Target: ricin B lectin domain-containing protein from Aspergillus.

Target sequence: MAAPLNDFNGPGLYLIQVQHSKKYLDLDDSKKANHTKVQQWGSRKHHEDQKWVVAAAGRDEYLILADKAGTYLTAPEKDREPATGNLTSPTDKHVRWKFVYAEDGAYFIHSVAHPNSVLDVKGISQEDGAPVLVFPLNKQKNQQWKLVPTK

Starting binder: MAEKVIKAIDNVIAELKKMKDKESKKLIKLAKKIKKEIEKDPGNIKKLIESGLLAIEDPNEKGEYQVGVNVR

This is the structural model for those sequences.
């Protein structure tokens, strides 16, 4: 069979698991509305709202789309604010991300719009519903994400 | 307040030390300088935030701060 690959195996359908809490990047009820909350949440039945299409967008940049809603993981206009789900242009820097290897098979997910910031579970919270921000890179576990392949 | 921010900076330094790459080493040096400025005068926290060198989130459910350094 094919050789084992790391958690990030290029474009595909993934769960995106933060390493401090082991919870998942979650689009609130898979709502299609702009500015829909993006949060960490424990495993849901069938991982509803927790599946993300990762698509290569050129220049080592990626789009991250909610599988059910079809909207984009979107960085806020201002740094240190929450990421949300939005339908917008795929060329917008706010919907573009870069993966940089961290440790133990996990990655930092860098915002193209905010180059010094990464996806970050607010406050290193252990709670379901904690918002996911873009926040300056400090390399703590709440900024490290495993991309877990789904079929 | 200042003690909790300093603890948060120490936590960042500890995690950075695990990485051993050049970027992490630069961030450690910056974090240590910021820590010393806060130890010298807790009032420097506000100045460091305004200058973009320090970012602080509201404390979590355990009263712990998350900090970022080199925000610009």
């Amino acid at each position: 069979m094919a050789a084992p690959l790391n958690d990030f195996n290029g474009p595909g359908l993934y769960l995106i698991q933060v390493q401090h809490s082991k919870k998942y990047l979650d689009l609130d009820d898979s709502k299609k509305a702009n500015h829909t909350k993006v949060q960490q949440w424990g495993s849901r039945k069938h991982h509803e709202d927790q599946k993300w299409v990762v698509a290569a967008a050129g220049r080592d940049e990626y789009l991250i789309l909610a599988d059910k809603a079809g909207t984009y993981l979107t960085a806020p206009e201002k740094d240190r604010e929450p990421a949300t789900g939005n339908l917008t242009s795929p060329t917008d820097k706010h919907v573009r991300w870069k993966f940089v290897y961290a440790e133990d098979g996990a990655y930092f997910i860098h915002s193209v719009a905010h180059p010094n910031s990464v996806l970050d579970v607010k406050g290193i919270s252990q709670e379901d519903g904690a918002p996911v921000l873009v926040f300056p890179l400090n390399k703590q576990k709440n900024q490290q994400w495993k991309l877990v392949p789904t079929k | 307040m200042a003690e909790k921010v300093i603890k948060a900076i120490d936590n960042v330094i500890a995690e950075l030390k695990k990485m051993k790459d050049k970027e992490s080493k630069k961030l450690i040096k910056l974090a240590k300088k910021i820590k010393k400025e806060i130890e010298k005068d807790p009032g420097n926290i506000k100045k460091l935030i305004e200058s973009g060198l320090l970012a602080i989130e509201d404390p979590n459910e355990k009263g712990e701060y998350q900090v970022g350094v080199n925000v610009r």

All structures and binding outcomes here are computed predictions, not measurements.

## Variant 1: E15W and A31L

In the binder's first helix, E15 rests against target Q140, close to the like-charged E103. A31, in the second helix, has no steady target contact. True or false: with E15W and A31L, predicted binding stays about the same as at the start?

False; the variant is predicted to bind better and becomes the current lead. W15 lies against target K139, Q140 and K141 and hydrogen-bonds to the K139 backbone, while L31 makes no steady contact. Binder V12 loses target N138, and binder E61 its bond to target S125. A broad ring replacing a repelled charge probably outweighs those losses, though neither swap is tested alone.

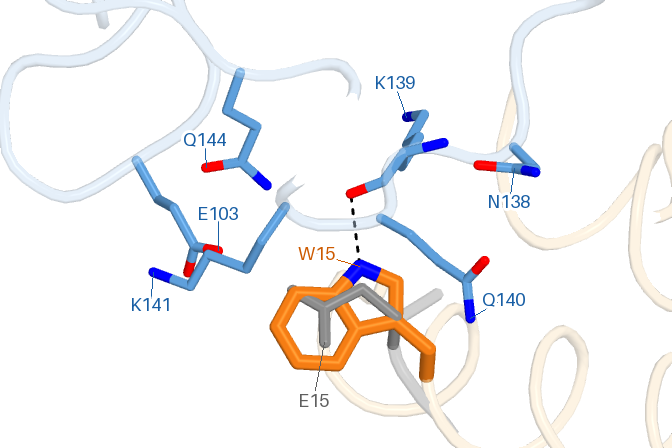
E15W with target E103, K139, Q140 and K141; the old side chain is gray, the new one orange and the target's residues blue. In every panel, a dashed line is a polar contact in that particular model; the text goes by what most predictions agree on, which may be fewer bonds.

## Variant 2: E57D and V67Q

Binder loop residue E57 touches target K122, L133 and F135, bonds to the G123 backbone and sits near negatively charged D120. V67, in the binder's second strand, makes a backbone hydrogen bond to target N138. Are E57D and V67Q likely to reinforce the interaction?

No, they likely undermine it severely. No reliable binding arrangement emerges. Aspartate keeps the unfavorable charge with less reach, and glutamine may suit the strand less than valine does.

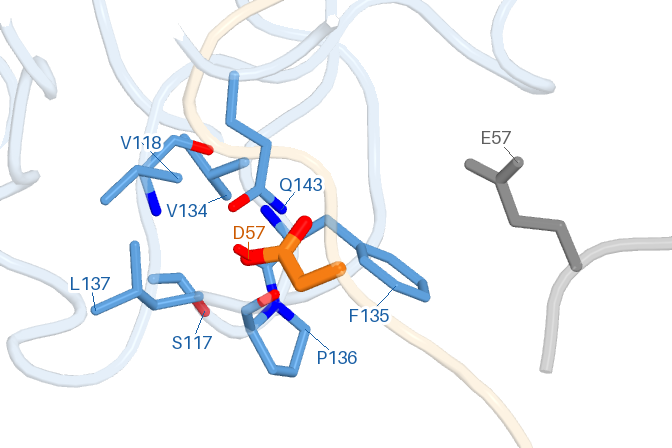
E57D, overlaid on the earlier pose, with target V134, F135 and P136.

## Variant 3: N11D and L27V

On the binder's helices, N11 grazes target Q140 and L27 grazes target L137. Are N11D and L27V tolerated without loss of affinity?

No, predicted affinity falls sharply, and the binder cannot be placed with confidence. Such faint original contacts do not explain the loss.

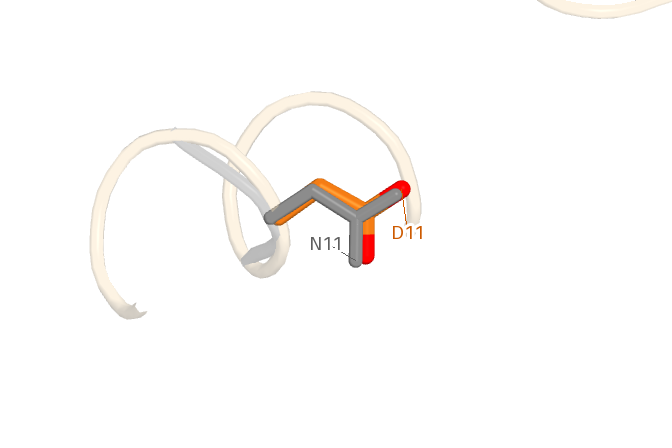
N11D, with no target residue close enough to draw.

## Variant 4: S24G and E57Q

S24, in the binder's second helix, hydrogen-bonds to target K139, while binder E57 still sits near target D120. Is the S24G and E57Q variant an improvement or a regression over the current lead?

A large predicted improvement, making it the current lead. Q57 keeps glutamate's contacts and adds a hydrogen bond to target D120, while G24 only brushes target K139. Binder V12 regains target N138, and binder Q66 trades target D120 and F135 for G123. Turning repulsion into a hydrogen bond is a plausible cause, although S24G may contribute.

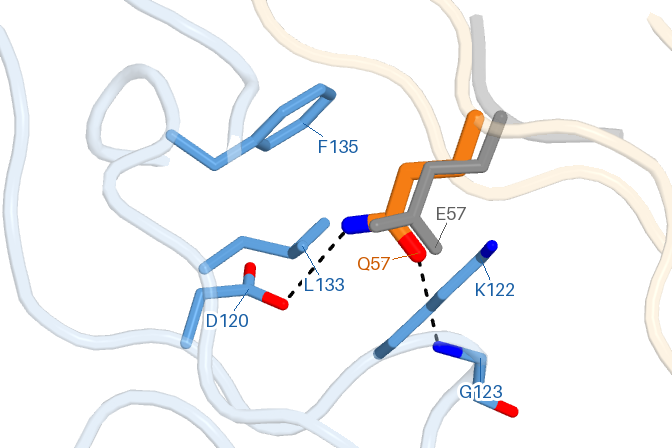
E57Q with target D120, K122, G123, L133 and F135.

## Variant 5: E23Q and Q57N

E23, in the binder's second helix, forms a salt bridge with target K139, and binder Q57 bonds to target D120 and G123. True or false: the E23Q and Q57N variant binds about as well as the current lead?

False; it is predicted to bind far worse. Q23 holds target K139 by a hydrogen bond without the charge pairing, and N57 retains only target F135. The shorter amide seems unable to reach its polar partners.

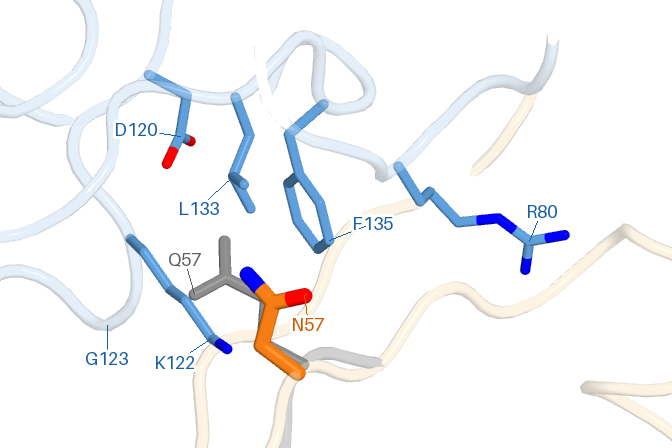
Q57N with target D120, G123 and F135.

## Variant 6: L54A and V67I

L54, in the binder's first strand, skims target R80, and the backbone of binder V67 bonds to target N138. Are L54A and V67I likely to strengthen binding?

No, they likely weaken it greatly, leaving no dependable model of the complex. The contacts offer little explanation, though these side chains may support the binder's own fold.

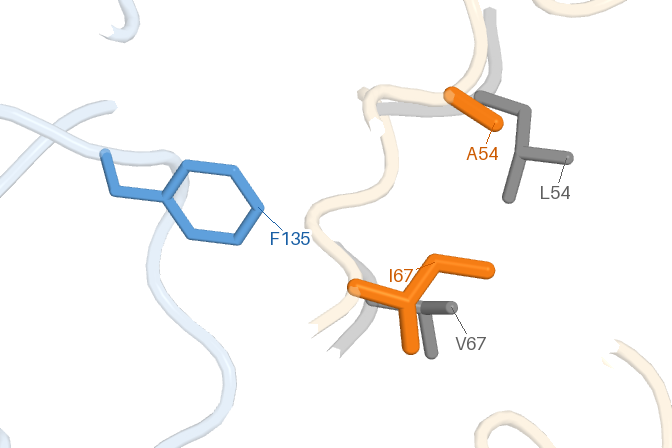
V67I and L54A, overlaid on the earlier pose, with target F135.

## Variant 7: Q66Y and G68M

Binder loop residue Q66 leans on target G123 and I124. G68, in the second strand, lightly touches target F135 and P136. Does affinity survive Q66Y and G68M?

No, computed affinity drops steeply, and the binder's placement becomes uncertain. Both swaps add bulk where there may be little room.

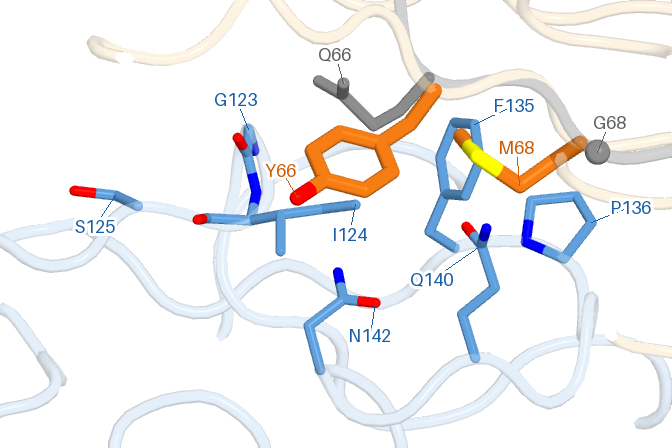
Q66Y and G68M, overlaid on the earlier pose, with target G123, I124, F135 and P136.

## Variant 8: I56Y and Q66E

I56, in the binder's first strand, just reaches target F135, while Q66 meets target G123 and I124. Do I56Y and Q66E bring an improvement or a regression?

A large predicted regression, with no convincing complex. E66 might be repelled by nearby target D120, and tyrosine might disturb the strand's packing.

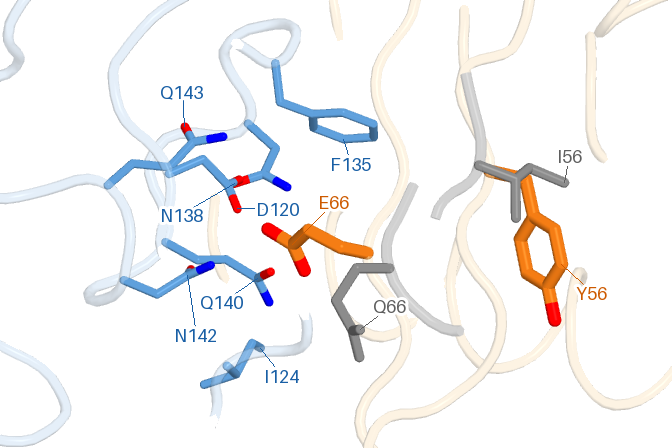
Q66E and I56Y, overlaid on the earlier pose, with target D120, I124 and F135.

## Variant 9: Q57K and Q66A

In the binder's loop, Q57 bonds to target D120 and Q66 touches target I124. True or false: Q57K and Q66A leave binding about equal to the current lead's?

False; predicted binding is far worse, with no trustworthy arrangement. Lysine could in principle pair with target D120, but may fit less well than an amide. Alanine also removes most of the side chain at position 66.

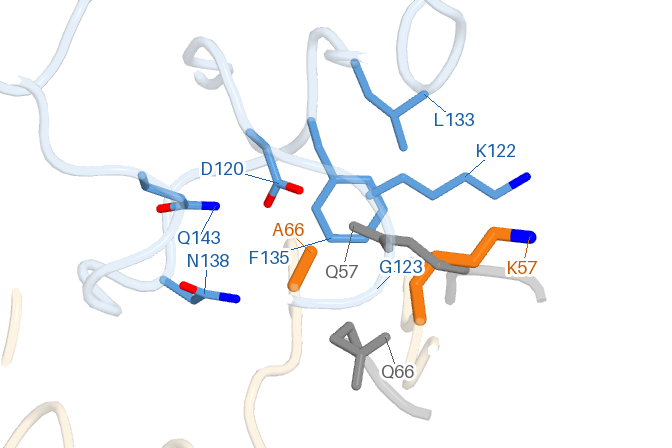
Q57K and Q66A, overlaid on the earlier pose, with target D120, K122 and G123.

## Variant 10: L16F and G24S

From the binder's helices, L16 presses against target K139 and G24 hardly reaches it. Are L16F and G24S likely to reinforce the interaction?

No, they likely undermine it badly, and the bound position is unresolved. Earlier leads accommodate S24, so crowding by phenylalanine is a reasonable but unproven suspect.

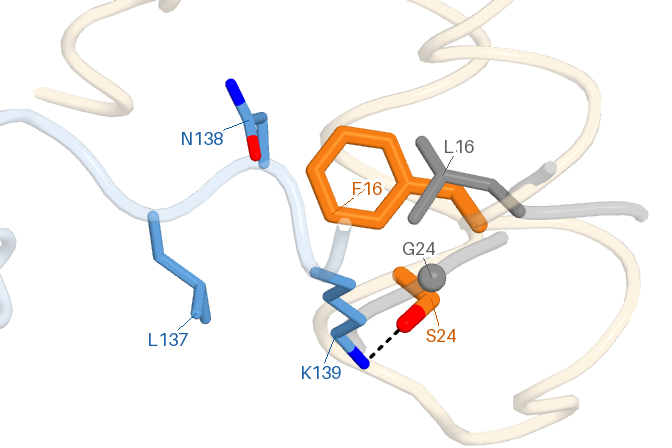
L16F and G24S with target L137, N138 and K139.

## Variant 11: E23L and Q66S

Binder helix residue E23 pairs with target K139, and loop residue Q66 lies against target G123 and I124. Are E23L and Q66S tolerated?

No, much of the predicted affinity is lost, and no clear complex emerges. Leucine cannot form the salt bridge, and serine may be too short to preserve the loop's contacts.

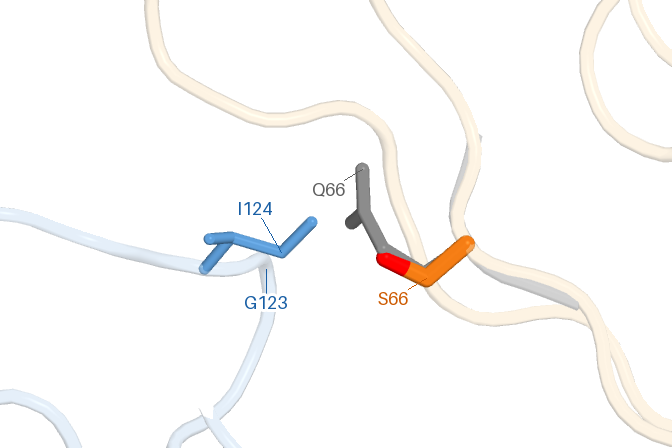
Q66S with target G123 and I124.

## Variant 12: Q57L and N60S

Binder loop residues Q57 and N60 both hydrogen-bond to the backbone of target G123. Are Q57L and N60S a step forward or back for binding?

A long step back in the prediction, with no reliable placement. Leucine's side chain cannot hydrogen-bond and serine has less reach than asparagine, so the loop may lose both holds.

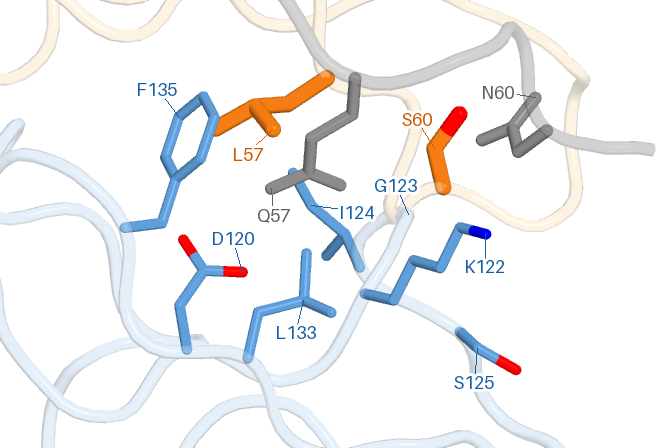
Q57L and N60S, overlaid on the earlier pose, with target D120, G123 and F135.

## Variant 13: A55I and Q66A

A55, in the binder's first strand, nestles against target R80, F135 and P136, while binder Q66 contacts target G123 and I124. True or false: the A55I and Q66A variant binds on par with the current lead?

False; it is expected to bind far worse, and its contacts cannot be assigned. Branched isoleucine may overfill a snug site, while trimming Q66 may cost packing.

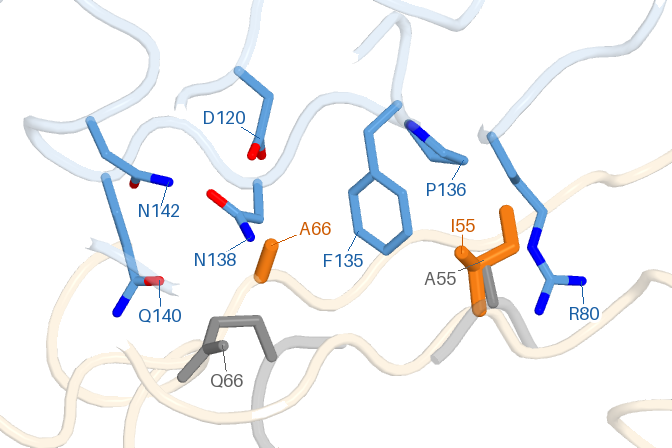
A55I and Q66A, overlaid on the earlier pose, with target R80, F135 and P136.

## Variant 14: D21S and A55G

D21, in the loop between the binder's helices, forms a salt bridge with target K139. Binder A55 touches target R80, F135 and P136. Are D21S and A55G likely to strengthen the interaction?

No, they likely weaken it. S21 hydrogen-bonds to target K139, and G55 only grazes target R80 and F135. Losing a charge pair and a methyl group probably outweighs a new contact between binder N70 and target N116.

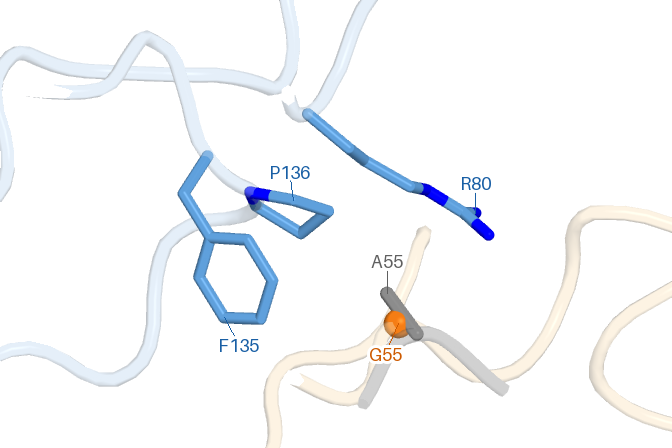
A55G with target R80, F135 and P136.

## Variant 15: E23W and A55F

Binder helix residue E23 offsets the charge of target K139, and strand residue A55 fits against target R80, F135 and P136. Can the binder take E23W and A55F without losing affinity?

No, modelled affinity falls a long way, with no credible bound arrangement. Tryptophan gives up the salt bridge, and phenylalanine may be too large for alanine's place.

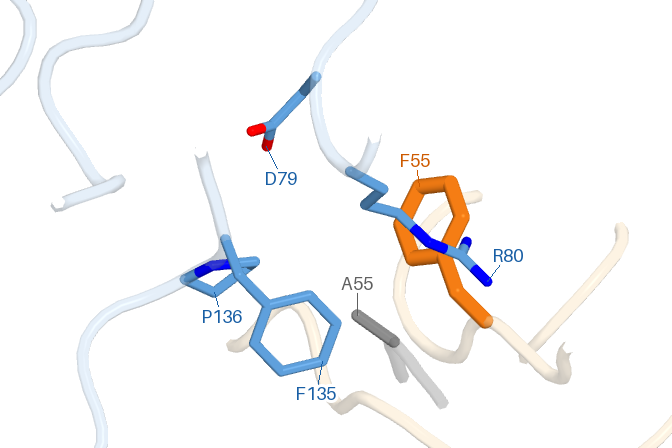
A55F, overlaid on the earlier pose, with target D79, R80, F135 and P136.

## Variant 16: Q57M and G68Y

Binder loop residue Q57 bonds to target D120 and G123, and strand residue G68 skims target F135 and P136. Is the Q57M and G68Y variant an improvement or a regression?

A large predicted regression, with the binder's position left uncertain. Methionine has roughly glutamine's length but lacks its amide, and tyrosine may crowd the strand.

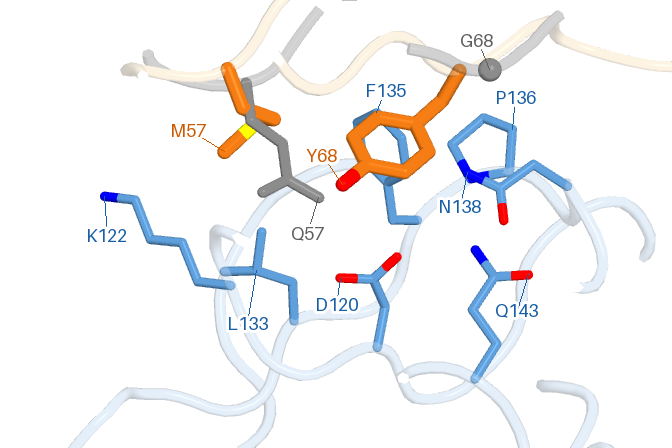
Q57M and G68Y, overlaid on the earlier pose, with target D120, F135 and P136.

## What this target wants

The best design overall is variant 4, which carries E15W, S24G, A31L and E57Q and is predicted to bind far better than the start.

Final binder: MAEKVIKAIDNVIAWLKKMKDKEGKKLIKLLKKIKKEIEKDPGNIKKLIESGLLAIQDPNEKGEYQVGVNVR

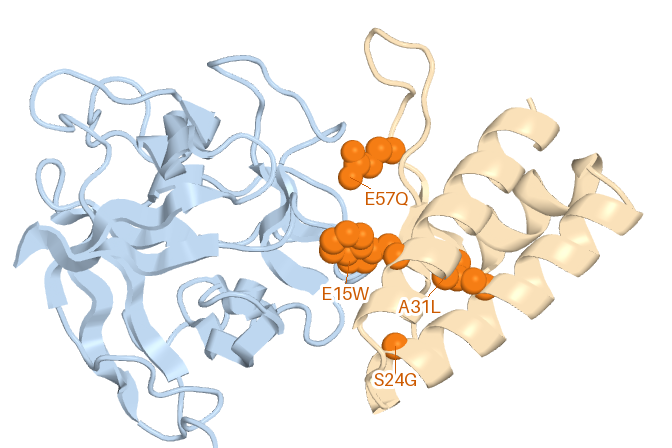
The whole final complex, with the target pale blue, the binder pale orange and the side chains that differ from the start as orange spheres.

The predictions favor surrounding target K139 with acidic side chains at binder positions 21 and 23, and with nonpolar packing from W15, L16 and M19. Near target D120 and G123, they favor glutamine at binder position 57, a neutral amide long enough to bond to both, supported by binder N60 and Q66. They also favor a small alanine at position 55 against target R80, F135 and P136, and keeping binder V67, whose backbone bonds to target N138.

The predictions disfavor removing the salt bridges, replacing Q57 or Q66, enlarging or shrinking A55, and adding bulk at binder positions 16 or 68. Even lightly contacting residues are not automatically safe to change. Because every variant carries two swaps, these preferences for single positions remain inferences.